# A nanobody against ribosomal protein S3

A tryptophan sits at the heart of this site on 30S ribosomal protein S3 from Gammaproteobacteria, on a helix that also presents several alanines and an aspartate to the binder, a nanobody.

Target sequence: MSIAIIVVVSVSGVYFHWWLHVRIKRWVNRDLALSMAADNPAMRDYMLQKLAEAEQQKVAKKDLPGWLQAAADAYPAS

Starting nanobody: EVQLVESGGGLVQAGGSLRLSCAASGFTISTYNTYWYRQAPGKEREWVAAISYRGRTYYADSVKGRFTISRDNSKNTVYLQMNSLKPEDTAVYYCNVQRYYYNGYDEHYWGQGTQVTVSS

Modelled complex:
Amino acid sequence: MSIAIIVVVSVSGVYFHWWLHVRIKRWVNRDLALSMAADNPAMRDYMLQKLAEAEQQKVAKKDLPGWLQAAADAYPAS
Amino acid sequence: EVQLVESGGGLVQAGGSLRLSCAASGFTISTYNTYWYRQAPGKEREWVAAISYRGRTYYADSVKGRFTISRDNSKNTVYLQMNSLKPEDTAVYYCNVQRYYYNGYDEHYWGQGTQVTVSS
């Protein structure tokens, strides 16, 4: 019985690690967008809206930083 | 009446150059961000370049060093200078302008597109 418990725990740990790795990729894009908003709550909402637009427009992952920089540059200063 | 009209497309040999224009009427293009996108038949739309209303320029990796975006405020027009063209640059090119207002309104306009064909 203890060998079966060890096997189940080990397999579950590998599956959780794989699942977490997949989830982290989606969060990287969100963190990129928010890093451009500094400490401005309204700009954070704007940047999240623009990230959703980039995903809708299917902007390539390698181009996403440049696209988001352009959007951040468009945020009104006042 | 608000309009964006792209022009300057055509057929060109690989290694050649074209300059696309995105002319605005009914609004002042210099207060908007301008984006260029392209779409080849049967493919997803692809972002190409942007110029912000502040004048900063941004490019997709596939076009850096070959394409240059610029704006002429006196002509109310944004340009995309495309050099060293490759067959994979063949697509319909669209301009899109955007302006975000302090009250949260996000204004967008799209042009109808101009065809660029690069022969090998």

All structures and binding outcomes here were computed predictions, not measurements. Residues are numbered sequentially along each chain, not by an antibody scheme. Each variant was made from the current lead, the best design so far, and only improvements were carried forward.

## The loops around target D73 and the C-terminal tail

R56P replaced a CDR2 arginine that rested against target D73. The variant was predicted to perform on par with the current lead. Proline hardly reached D73, which lost a hydrogen bond to binder S52 and gained one to binder Y58, perhaps an even trade.

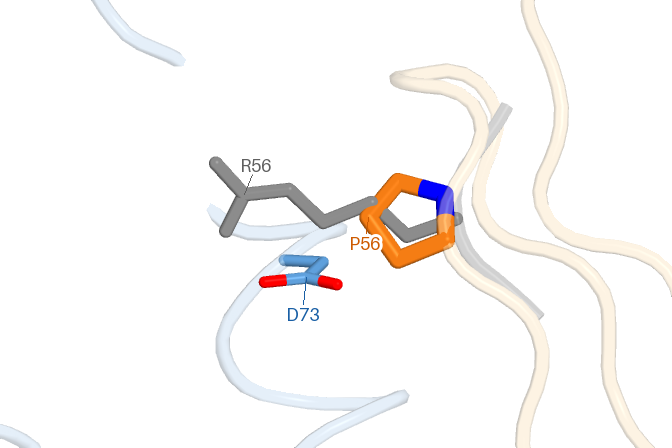
R56P beside target D73, with the old side chain gray, the new one orange and target residues blue. Dashes in these pictures mark polar contacts in a single prediction; the text counts only contacts that most of the models share.

R54N and Y102S came together. R54 had formed a salt bridge with target D73 and hydrogen bonds to the backbone of D73 and Y75, while Y102 in CDR3 touched target S78. With both substitutions, the modelled association seemed to improve, and this variant became the current lead. N54 only grazed D73, S102 had no stable partner, and binder Y58 gained a hydrogen bond to D73 and contact with target G66. Better seating of Y58 may have helped, but neither substitution could be credited alone.

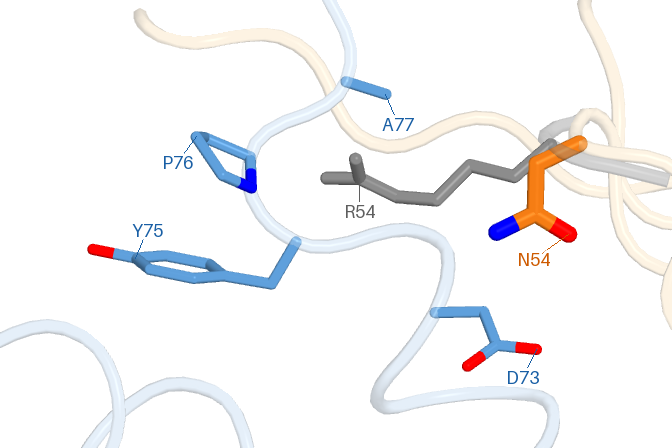
R54N near target D73, Y75, P76 and A77.

## The polar contacts of CDR2 and CDR3

S52L and Q98R replaced two hydrogen-bonding residues: S52 in CDR2, paired with target D73, and Q98 in CDR3, paired with target K50 and E53. Together they seemed to diminish predicted affinity sharply, and no reliable complex emerged. Leucine may have crowded the helix, or arginine may have repelled K50.

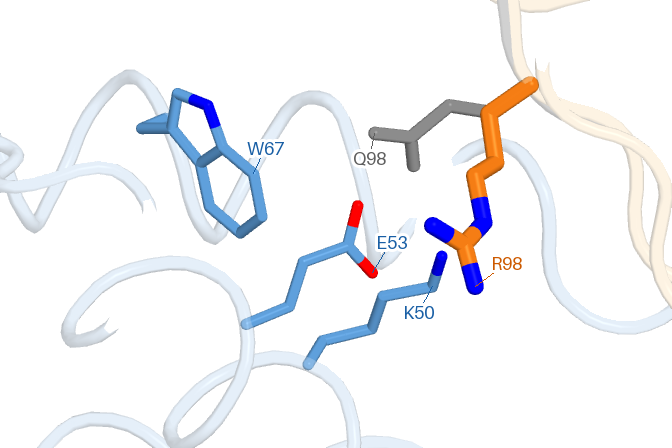
Q98R, overlaid on the earlier pose, with target K50, E53 and W67.

Y100S removed a CDR3 ring that lay against target Y46 and Y75. The computed binding call was a loss. Serine touched target P76 instead, and was probably too small to replace the contact between aromatic rings.

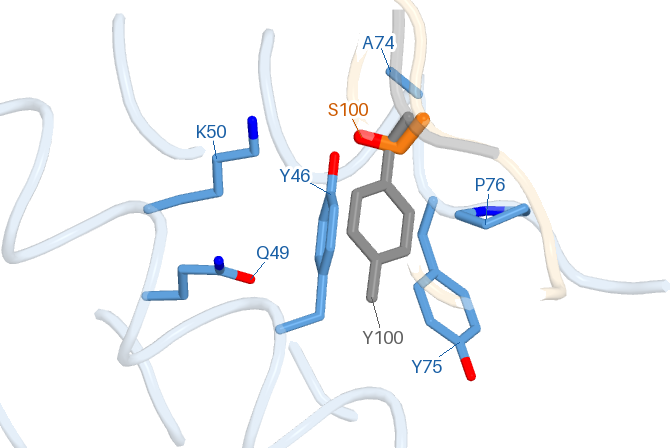
Y100S among target Y46, Y75, P76 and their neighbours.

Q98H changed the glutamine that bridged target K50 and E53. Predicted recognition of the target was poorer than in the current lead. Histidine kept only the bond to K50, suggesting that a flexible amide, able to donate and accept hydrogen bonds, better suited this oppositely charged pair.

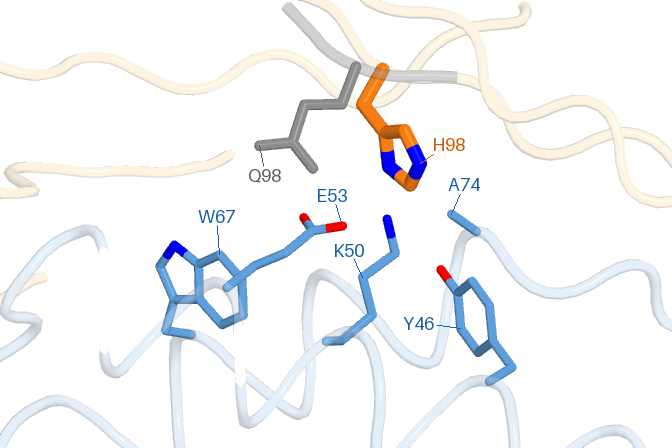
Q98H with target Y46, K50, E53, W67 and A74.

## Facing the alanines of the target helix

S52D put a carboxylate where serine had hydrogen-bonded to target D73. The variant was predicted to perform far worse than the current lead, and could not be placed with confidence. Repulsion between the aspartates was a plausible cause, as was added bulk.

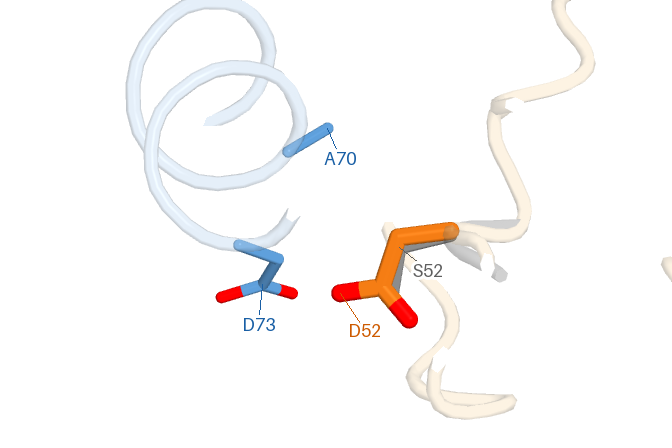
S52D, overlaid on the earlier pose, with target A70 and D73.

N33R replaced a CDR1 asparagine that hydrogen-bonded to the backbone of target A70. The modelled association seemed to deteriorate severely, leaving no dependable structure. A long, charged side chain probably fitted poorly against the small, nonpolar alanines there.

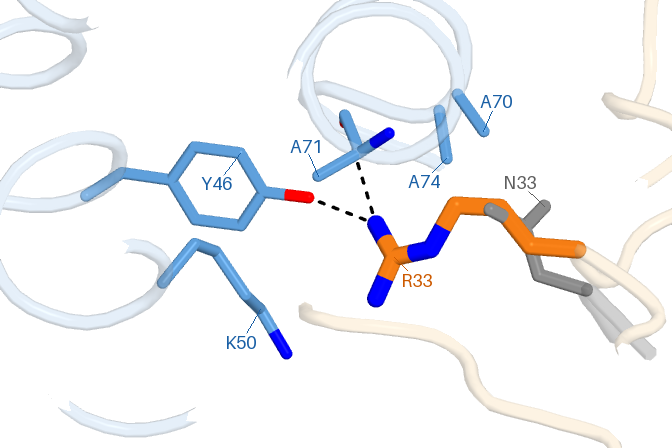
N33R with target Y46, K50, A70, A71 and A74.

S52P removed the hydroxyl that bonded to target D73. It seemed to leave predicted affinity intact, and the lead kept serine. Proline nestled against target A70, D73 and A74, while binder Y53 gained a hydrogen bond to the target backbone and binder N33 lost one. A compact residue could apparently manage here without the hydroxyl.

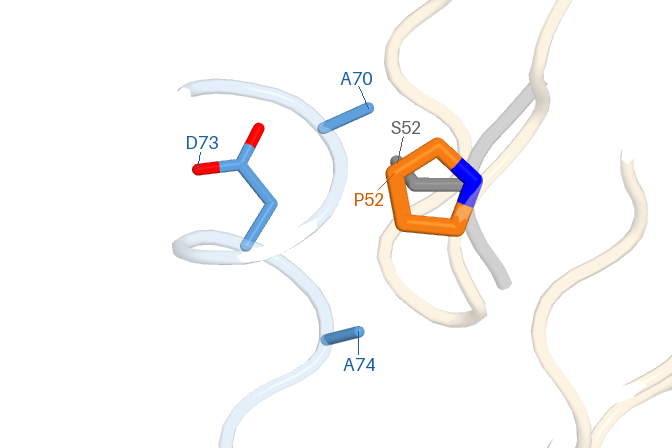
S52P beside target A70, D73 and A74.

## The aromatic contacts and the flank of CDR3

Y35F and Y100D altered two tyrosines, the first in CDR1 against target W67 and the second against target Y46 and Y75. The computed binding call was a large loss, with no trustworthy arrangement of the chains. Given Y100S, removing the ring at position 100 likely contributed, though the share of Y35F was unknown.

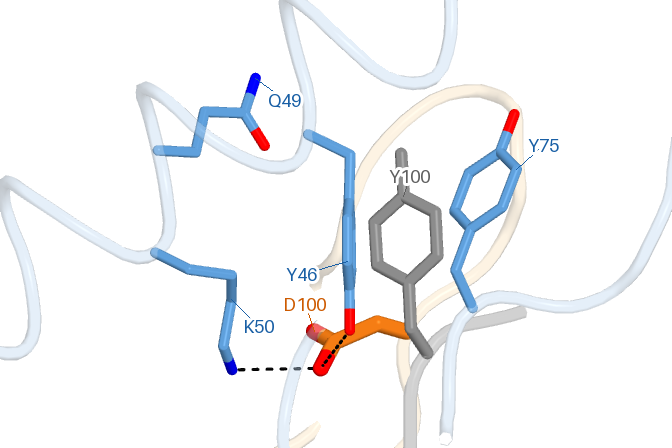
Y100D with target Y46, Q49, K50 and Y75.

D106Y replaced a CDR3 aspartate that hydrogen-bonded to target Q49 and formed a salt bridge with K50, close to the like charge of E53. Predicted recognition was far poorer than in the current lead, and the binder found no convincing position. Either the lost polar contacts or the bulky ring could have been responsible.

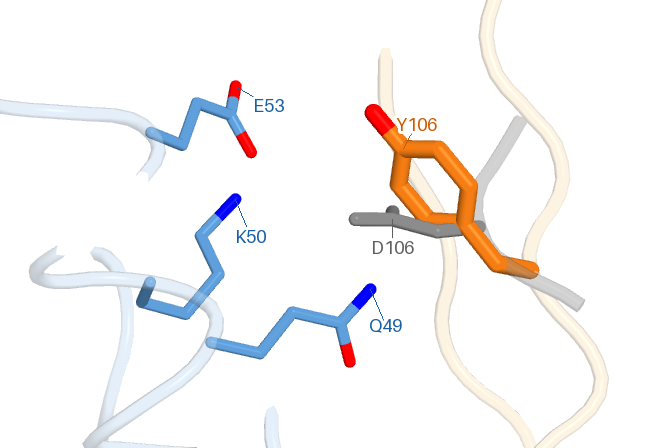
D106Y near target Q49, K50 and E53.

N54G and H108F changed two peripheral residues: N54 skimmed target D73, and H108 in CDR3 skimmed target K50 and E53. The variant was predicted to perform worse than the current lead. Neither new residue held a lasting contact, and a salt bridge from binder R56 to D73 disappeared. These contacts did not reveal which substitution was responsible.

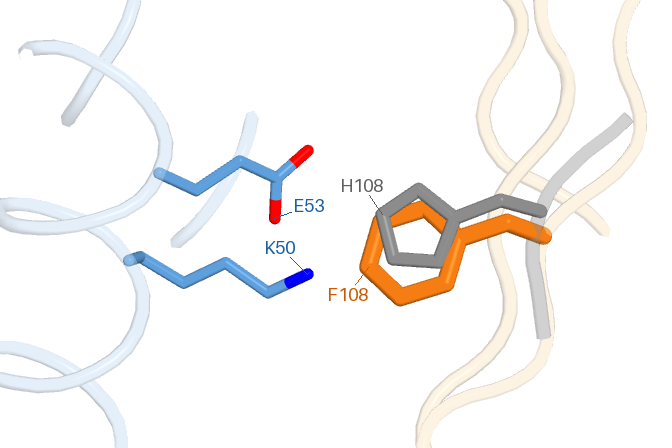
H108F near target K50 and E53.

## Along the helix from target G66 to A74

Y53D and Y58E made two CDR2 tyrosines acidic. Y53 had leaned on target D73 and A74, while Y58 covered target G66, Q69, A70 and D73 and hydrogen-bonded to the last. The modelled association seemed to deteriorate greatly, and no credible complex remained. Losing both rings while bringing negative charge toward D73 was the likely reason.

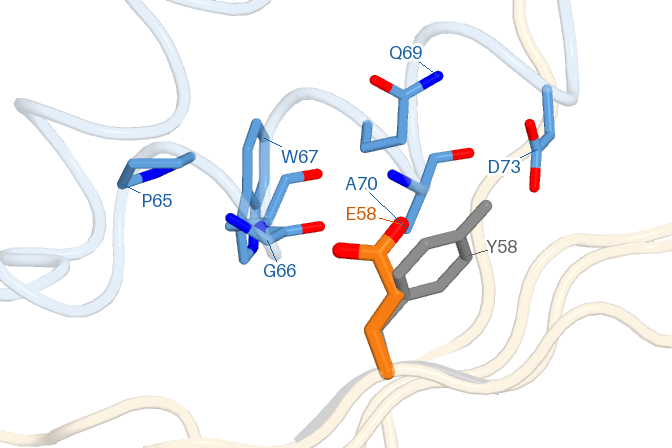
Y58E, overlaid on the earlier pose, with target residues including G66, Q69, A70 and D73.

N33K and S102P replaced the asparagine bonded to the backbone of target A70 and a serine with no regular partner. They seemed to diminish predicted affinity steeply, leaving the binding geometry unresolved. The resemblance to N33R pointed to the long, positive side chain, although proline may also have distorted CDR3.

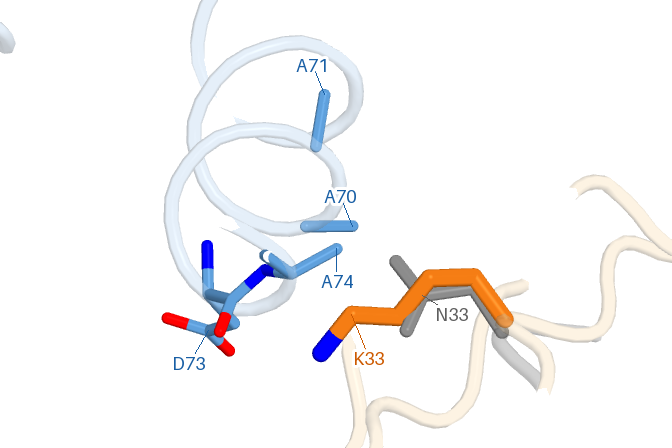
N33K, overlaid on the earlier pose, with target A70, A71, D73 and A74.

N33L exchanged that same asparagine, and its bond to target A70, for a nonpolar residue of similar size. The computed binding call was a gain, making this variant the current lead. Leucine settled onto target A70, A71 and A74. Binder Y35 and S52 gained hydrogen bonds to the backbone of target W67 and A74 respectively, with S52 releasing its bond to D73. The alanine methyl groups apparently formed a hydrophobic patch that leucine matched.

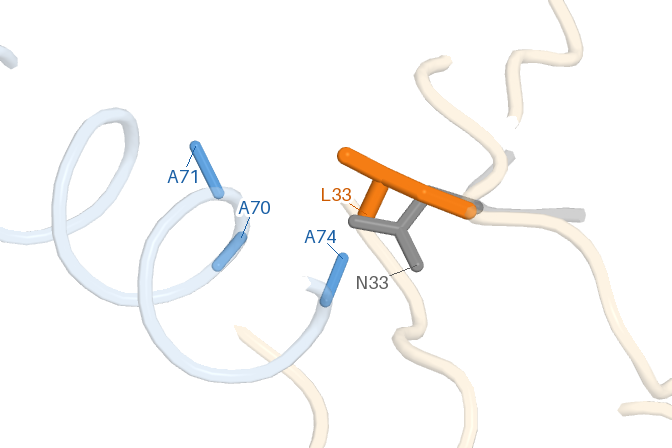
N33L beside target A70, A71 and A74.

Y35F and Q98N each trimmed a side chain. Y35 had touched target W67 and A70 and bonded to the W67 backbone, while Q98 bridged target K50 and E53. Predicted recognition was poorer than in the current lead. F35 kept only its nonpolar contact with W67, and N98 reached only K50, though binder W47 now met target V59. Either missing hydrogen bond could have mattered, and the one to E53 echoed Q98H.

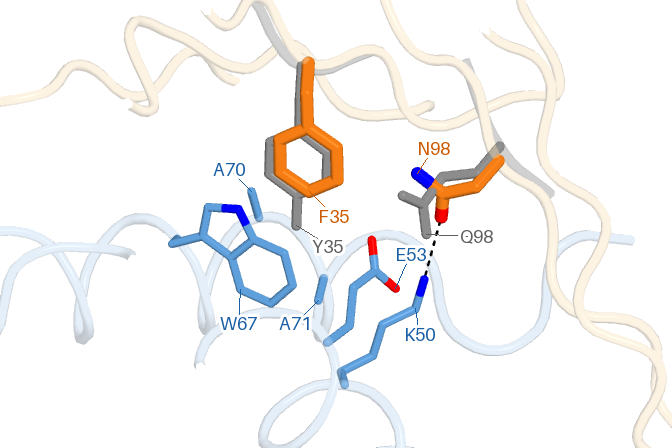
Y35F and Q98N with target K50, E53, W67, A70 and A71.

Y53S shrank a CDR2 tyrosine that lay on target A74 and hydrogen-bonded to its backbone. The variant was predicted to perform better than the current lead and took its place. S53 merely brushed target D73 and A74, while binder S52 gained contact with target A70. Binder D106 lost both its salt bridge to target K50 and its unfavorable closeness to E53. A smaller residue may have let CDR2 sit closer, but the contacts gave no clear explanation.

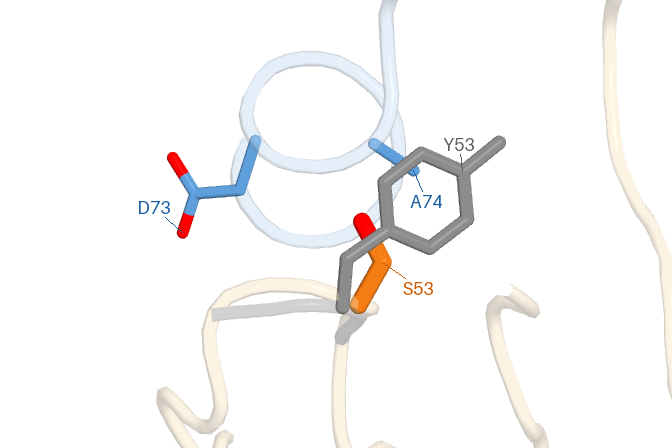
Y53S beside target D73 and A74.

S52I replaced a serine that now touched target A70 and hydrogen-bonded to the backbone of A70 and A74. The modelled association seemed to deteriorate sharply. Isoleucine met target A70, D73 and A74 without those bonds, while binder N54 lost touch with D73 and binder Y58 with target G66. Since compact proline had been tolerated earlier, branched bulk probably pushed the loop away.

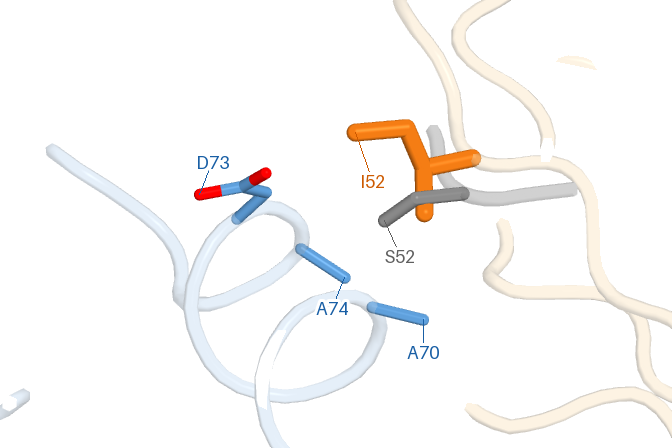
S52I beside target A70, D73 and A74.

Y58L removed the ring that spanned target G66, Q69 and A70 and the hydroxyl bonded to D73. It seemed to diminish predicted affinity greatly. Leucine kept the nonpolar contacts but not the bond, and binder S52 lost its hold on target A70 and A74. Tyrosine therefore appeared to position the surrounding loop as well.

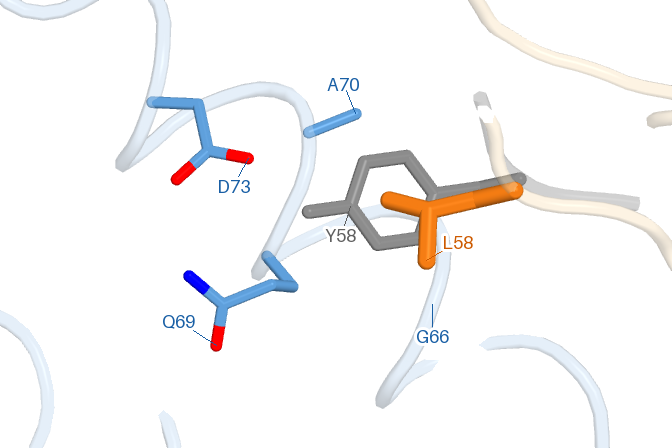
Y58L with target G66, Q69, A70 and D73.

R56Y replaced the arginine that now formed a salt bridge with target D73. The computed binding call was no change, so arginine stayed. Tyrosine scarcely contacted D73, which, together with R56P, suggested that this position contributed little.

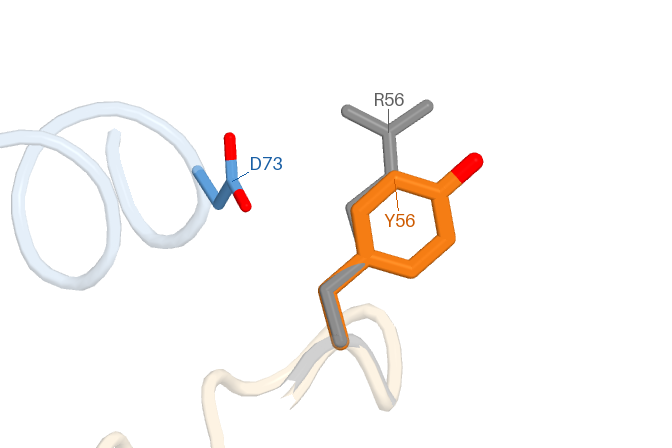
R56Y beside target D73.

## The interface as a whole

The best design carried N33L, Y53S, R54N and Y102S. It was predicted to bind far better than the starting nanobody, with moderate confidence in the modelled interface.

Final nanobody: EVQLVESGGGLVQAGGSLRLSCAASGFTISTYLTYWYRQAPGKEREWVAAISSNGRTYYADSVKGRFTISRDNSKNTVYLQMNSLKPEDTAVYYCNVQRYYSNGYDEHYWGQGTQVTVSS

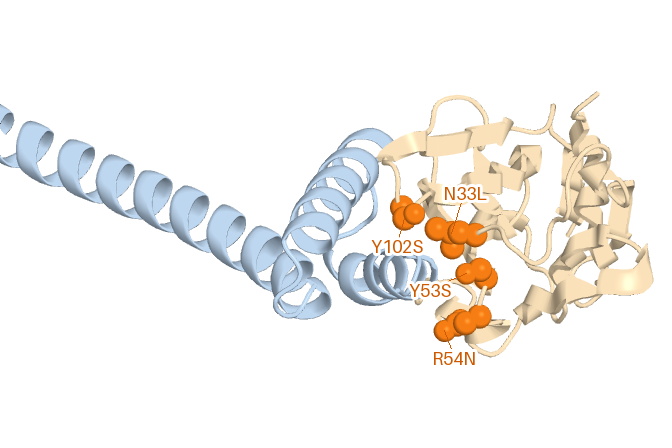
The final complex, with the target pale blue, the binder pale orange and side chains that differ from the start as orange spheres.

The predictions favored a close fit along the target helix: leucine at binder position 33 on the alanine patch, a compact residue at 52, and tyrosine at 58 reaching target D73. In CDR3 they favored glutamine at 98, bridging target K50 and E53, and tyrosine at 100 against target Y46 and Y75. Binder Y35 and the framework residues Y37 and W47 surrounded target W67, though none was tested alone. Serine was preferred to tyrosine at binder position 53, and position 56 was permissive.

The predictions disfavored long, positive side chains at binder position 33, bulk at 52, tyrosine at 106, acidic residues facing target D73, and removal of the rings at 58 and 100.